A nanobody against a bacterial YcfA family protein

The surface our nanobody covers on its target, a bacterial YcfA family protein, has two parts. One is a helix face rich in glycine and alanine, where large side chains can lie close to the backbone. Beside it, strands and loops present aromatic rings and positive charges.

Here is the target: MAIDFFKIRGLTAGEIIGALLADGFVWRKSRRGTSHRRYFHNDGRRVTVAFHGANTTFVPKTLKSMVEEQAGWTEDDLVRLGLMKR

And here is the starting nanobody: EVQLLESGGGEVQPGGSLRLSCAASGFTGPYSIDSWYRQAPGKQREWVSVIWDNGKTVYAESVKGRFTISRDNAKNTLYLQMSSLRAEDTAVYYCAKFVFYRNGDSEQYWGQGTLVTVKP

Predicted starting complex, target first:
């Protein structure tokens, strides 16, 4: 039921962004030219991914915020999106 | 600047097969996420499939088991093998490349689209 964040602690920005695109989020180009990128879903969800490159990883608090709070993903979603193996 | 050109669209009978190609030019790496989308007349564009740099793939439920995304890095070409086509697969198909640049910037690029028509 609760996400096992230990299993996903190594997820990279590239992996998360690909999963966001697969889950129907749309990337919007920032006019301010920052490393922070926002992904928007028609259902009102928004996710910010801060990175310096595709291999950027995230401290646990940031990963939890992006995955659980912002994207609203469950473990079933993570498995479906290729981010977690059971 | 990255440019994407789709090809391989056309008319096909229900149950038939097509392979779409998306040739990329101007991509120098180091990393991209490649996707197919489609848009039927009067509908919103929908995601179809994604392939990551490590070869992992994910598909929309509506195409799972019928479509296969693949990539030939030597040719900088993305493919979508479509089989068991149905009328509801009729759409303009677009490839998209989300590029990570070495300086930390990123950008998403789109092709112009190729039409797939499944006719009875």
């Amino acid at each position: 039921m609760a996400i096992d964040f230990f299993k996903i602690r190594g997820l990279t920005a590239g992996e998360i962004i690909g999963a966001l695109l697969a889950d129907g989020f749309v990337w919007r180009k920032s006019r301010r030219g920052t490393s922070h990128r926002r992904y928007f879903h028609n259902d009102g969800r928004r996710v910010t991914v801060a990175f310096h490159g595709a291999n950027t990883t995230f401290v646990p608090k940031t990963l939890k915020s992006m995955v659980e709070e912002q994207a609203g993903w469950t473990e079933d979603d993570l498995v479906r999106l290729g981010l977690m193996k059971r | 600047e990255v440019q994407l050109l789709e090809s391989g669209g056309g008319e096909v009978q229900p149950g038939g097969s097509l392979r779409l190609s998306c040739a990329a030019s101007g991509f120098t790496g180091p990393y991209s996420i490649d996707s197919w989308y489609r848009q039927a007349p009067g509908k919103q564009r929908e995601w179809v499939s994604v392939i990551w740099d490590n070869g992992k793939t994910v598909y929309a439920e509506s195409v799972k088991g019928r479509f296969t995304i693949s990539r030939d890095n030597a040719k900088n070409t993305l493919y979508l093998q479509m089989s068991s086509l149905r009328a509801e697969d009729t759409a303009v198909y677009y490839c998209a490349k989300f590029v990570f640049y070495r300086n930390g910037d990123s950008e998403q690029y789109w092709g112009q689209g190729t039409l797939v028509t499944v006719k009875p």

Numbering runs sequentially along each chain, with no antibody scheme. Every structure and effect we discuss is computed, and none has been confirmed by experiment. Each mutant is compared with the parent, meaning the best design so far.

We begin with Y31V in CDR1, and the predicted effect is strongly negative. The tyrosine rests against target G14 and A54, spanning the helix and a loop. With valine, the nanobody cannot be placed reliably, perhaps because a short, branched side chain cannot bridge that gap.

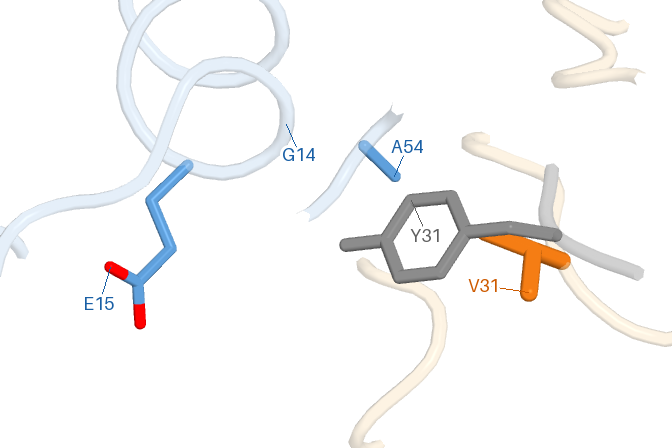
Y31V beside target G14, E15 and A54, with the old side chain gray, the new one orange and target residues blue. Here and below, any dashes link polar atoms that lie close in one sampled model; a bond that most other predictions lack is treated as absent in the text.

E107L, in CDR3, comes out far behind in the prediction. The glutamate lies against target W27 and forms a salt bridge with target K29, while the mutant has no dependable binding mode. Leucine might still cover a ring, so the missing charge is the likely problem.

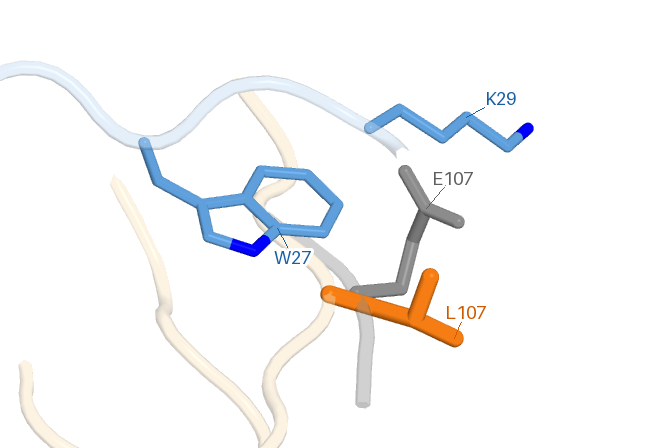
E107L laid onto the parent's pose, with target W27 and K29.

In the same loop, G104E is computed to be favorable. Glycine only grazes target F51 and H52. Glutamate packs against and hydrogen bonds to that histidine, and adds a backbone hydrogen bond with target R37. These contacts plausibly explain the gain, and this mutant becomes the parent.

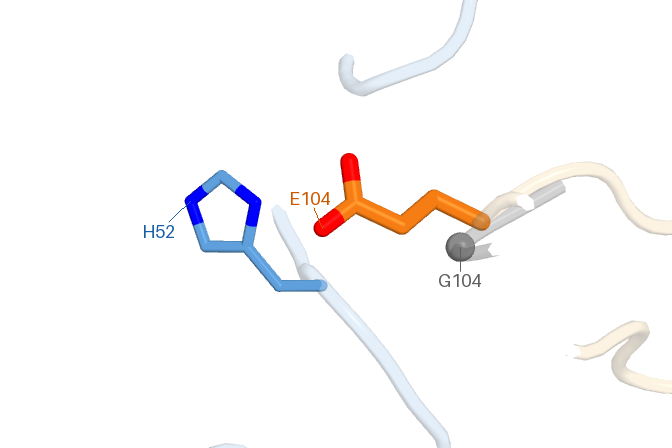
G104E next to target H52.

F100T/E104Q changes two CDR3 residues and is predicted to weaken binding greatly. In the parent, F100 sits among target G14, I17, F51, G53 and A54, while E104 holds target H52 and R37. The mutant yields no trustworthy complex. I suspect the lost ring, though the two replacements cannot be separated here.

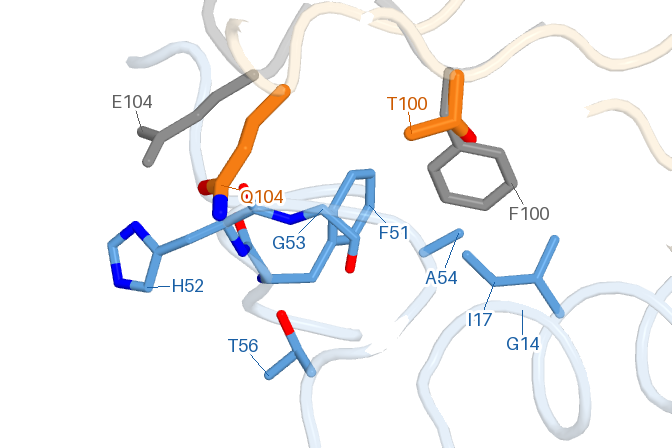
F100T/E104Q laid onto the parent's pose, near target I17, F51, H52 and A54.

K56S/V58T/E104D, spanning CDR2 and CDR3, also has a large negative predicted effect. In the parent, K56 hydrogen bonds to the backbone of target G82, V58 touches target L81, and E104 reaches target H52. Two side chains get shorter and one more polar, but without a reliable structure we cannot assign blame.

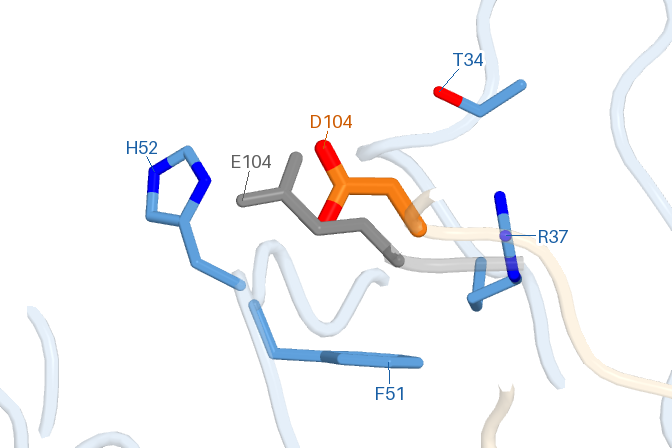
E104D laid onto the parent's pose, with target T34, R37, F51 and H52.

Now take F100Y alone, which is computed to be highly unfavorable. One added hydroxyl leaves the nanobody without a convincing placement. The phenylalanine's niche between target I17 and F51 probably offers that group neither room nor a hydrogen bond partner.

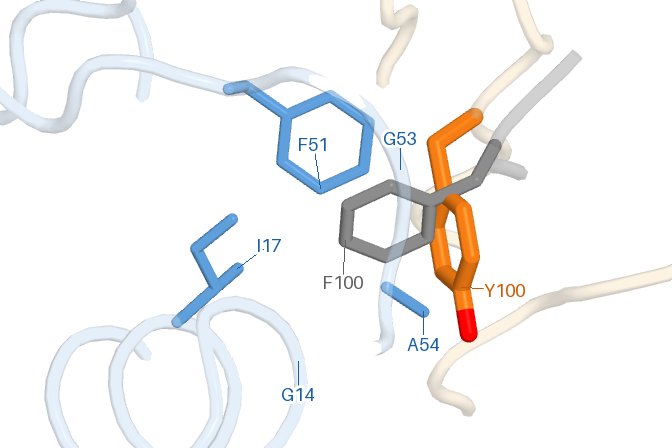
F100Y among target G14, I17, F51, G53 and A54.

P30S/K56N, in CDR1 and CDR2, comes out ahead in the prediction. Position 30 has no lasting target contact before or after, and asparagine at 56 gives up the lysine's hydrogen bond to target G82. The contacts therefore do not explain the gain. Both replacements join G104E in the parent.

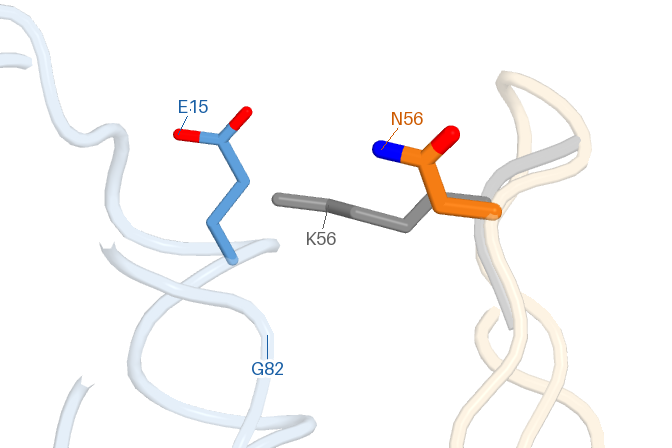
K56N near target E15 and G82.

With V58A/F98Y/E107D, the prediction is essentially unchanged. Alanine only brushes target L81, where valine packs. In CDR3, tyrosine at 98 keeps target I17 and W27, adds L21 and hydrogen bonds to Y39, while aspartate preserves the salt bridge to target K29. Meanwhile, binder E104 loses its backbone bond with target R37. Gains and losses may cancel, and we keep the parent.

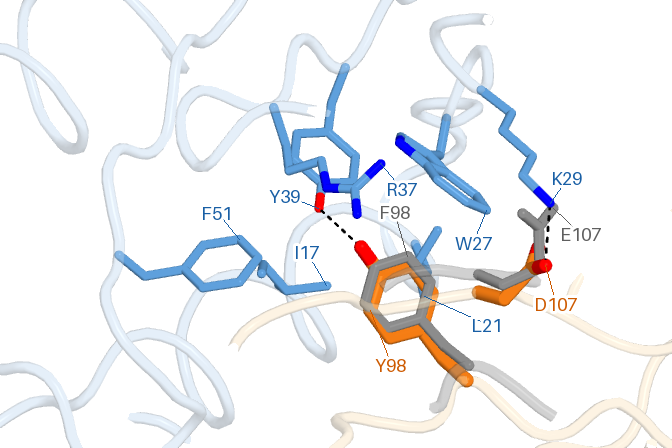
F98Y/E107D with target I17, L21, W27, K29 and Y39.

W52M, in CDR2, is predicted to weaken binding sharply. Tryptophan covers E15, G18 and A19 on the target helix and hydrogen bonds to the backbone of target G14 and E15. Methionine keeps only the G18 contact. Farther away, binder F100 loses target G53 and binder D105 loses its salt bridge to target R37, suggesting that the broad indole helps seat CDR3 too.

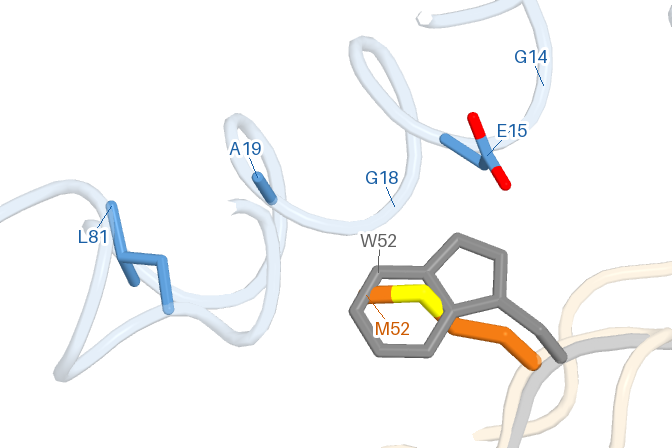
W52M against target G14, E15, G18 and A19.

For N54R/F98T, the predicted effect is heavily negative. N54, in CDR2, only skims target E15, whereas F98 presses against target I17, W27 and Y39. No credible complex emerges. Threonine probably leaves that hydrophobic patch poorly filled, although the bulky arginine may contribute.

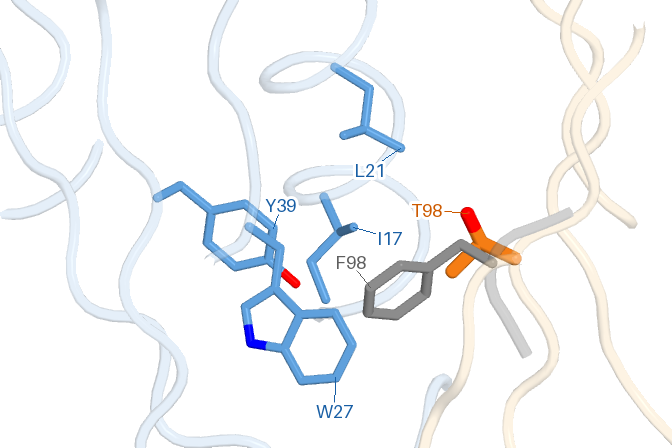
F98T facing target I17, L21, W27 and Y39.

The CDR3 pair F100D/Q108I falls far behind the parent in the prediction, and its position on the target becomes uncertain. Aspartate brings a charge to the largely nonpolar site by target I17 and F51, which should be costly. Isoleucine replaces a glutamine lying on target W27, with an effect we cannot isolate.

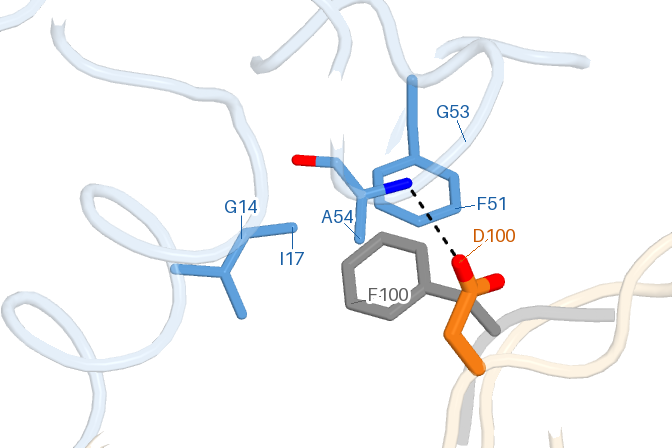
F100D among target G14, I17, F51, G53 and A54.

W52I/F100H/E104N is computed to be very unfavorable as well. It removes the indole from the target helix, puts a polar ring in the phenylalanine's niche and shortens the side chain on target H52. There is no reliable arrangement to inspect, and any of the three could matter.

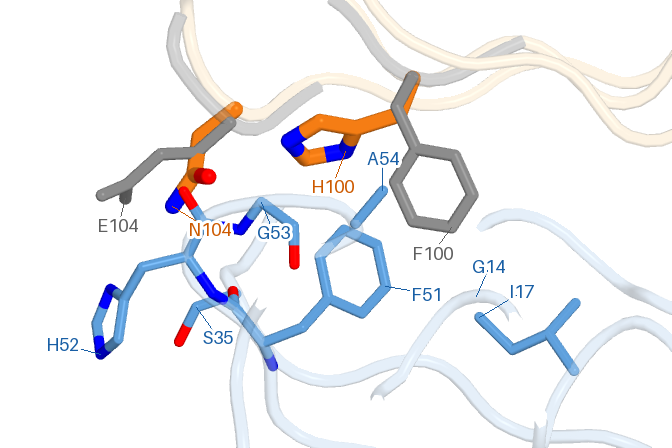
F100H/E104N laid onto the parent's pose, near target I17, F51, H52 and A54.

W52Y/V58P/F100M comes out a long way behind in the prediction. Tyrosine keeps target G18 but trades its other helix contacts for target L81 and G82, which proline also touches. Methionine retains target I17, F51 and A54 but misses G14 and G53. Elsewhere, binder Y37, N54 and N56 gain hydrogen bonds, while binder I33, D105 and E107 lose contacts. The nanobody seems to shift, and the new bonds apparently do not compensate.

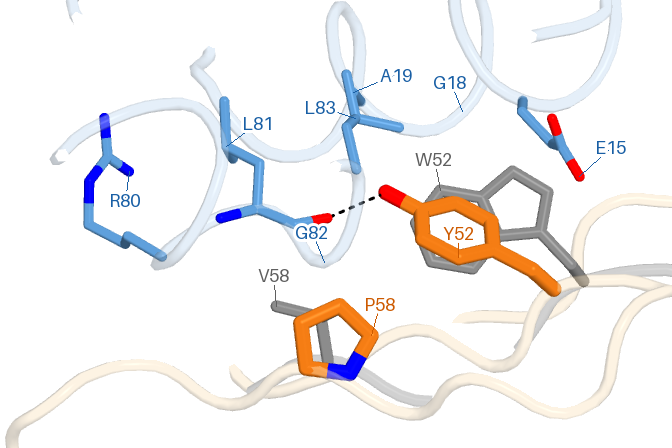
W52Y/V58P with target E15, G18, A19, L81 and G82.

V58E on its own has a strongly negative predicted effect. Glutamate still touches target L81, as valine does, and also reaches G82, so lost contacts are not the explanation. The cost may lie in drawing a carboxylate out of water to sit against a leucine.

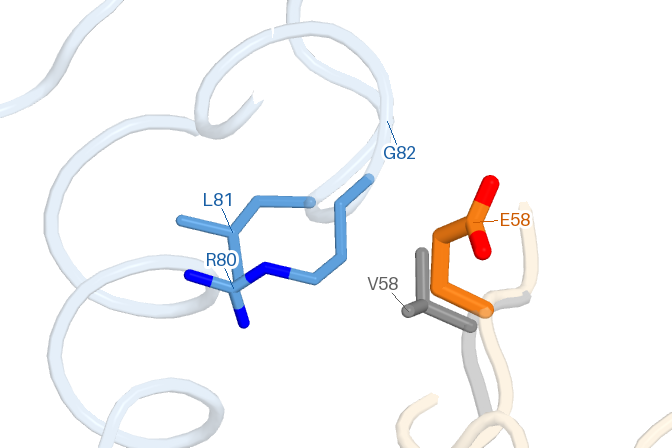
V58E beside target R80, L81 and G82.

W52N is predicted to weaken binding by a wide margin. Asparagine makes only glancing contact with target G14, E15 and G18, and the tryptophan's backbone hydrogen bonds are gone. Binder F98 picks up target L21, but F100 loses target G53. A small hydrogen bond donor seems no substitute for the indole's broad face.

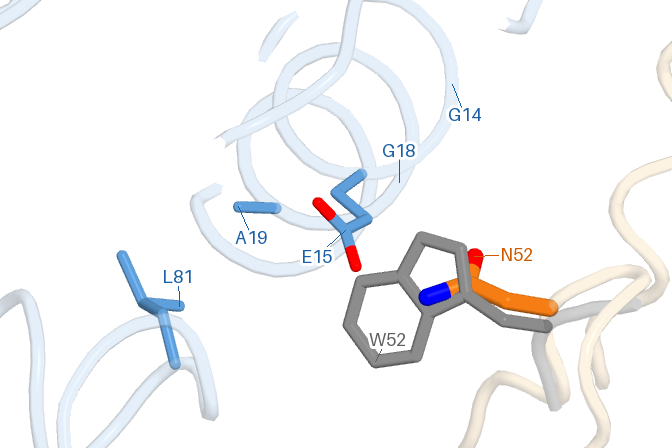
W52N against target G14, E15, G18 and A19.

G29Y/F98Y/E104G is computed to be favorable and becomes the parent. Position 29, in CDR1, makes no persistent target contact either way. Tyrosine at 98 keeps the phenylalanine's packing, adds target L21 and hydrogen bonds to target Y39. Returning to glycine at 104 gives up the bond with target R37 and most contact with H52. Y98 is the tempting explanation, but it is never tested alone and also appears in the mutant that made no difference.

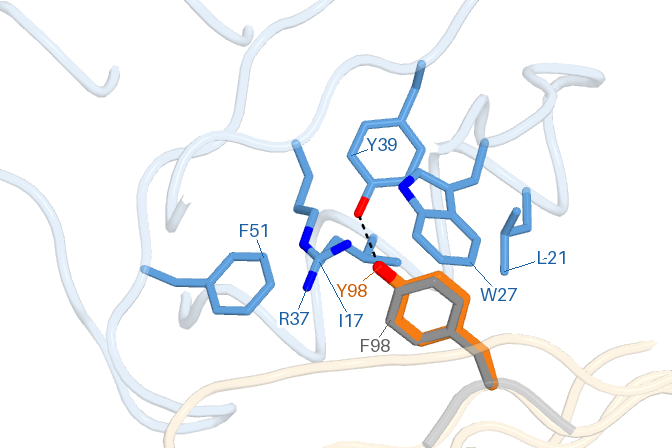
F98Y with target I17, L21, W27 and Y39.

That mutant is the best of the series. It differs from the start by G29Y/P30S/K56N/F98Y and comes out far ahead of it in the prediction, with a confidently modelled interface.

Here is its sequence: EVQLLESGGGEVQPGGSLRLSCAASGFTYSYSIDSWYRQAPGKQREWVSVIWDNGNTVYAESVKGRFTISRDNAKNTLYLQMSSLRAEDTAVYYCAKYVFYRNGDSEQYWGQGTLVTVKP

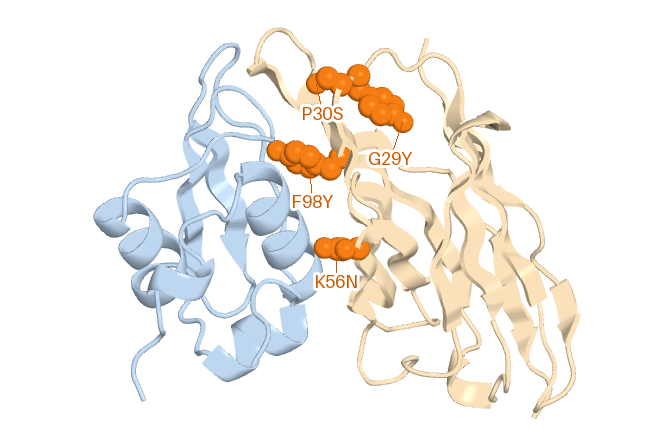
The whole final complex, with the target pale blue, the binder pale orange and side chains that differ from the start as orange spheres.

So what does this target want from a binder? The predictions favor large aromatic side chains over its helix and the adjoining loop: tyrosine at binder position 31, tryptophan at 52 and phenylalanine at 100. Position 98 accepts phenylalanine or tyrosine, whose hydroxyl can reach target Y39. Around this core, they favor an acid at 107 facing target K29 and a small nonpolar residue at 58 against target L81. Binder D105 and S106 engage target R37, and binder I33, Q44 and W47 add support, though none of these five is varied. Glutamate at 104 helps in one setting but is dispensable in another.

The predictions argue against shrinking the aromatic residues, replacing the acid at 107 with a hydrophobic residue, putting an acid at 58, or adding even a hydroxyl to the ring at 100.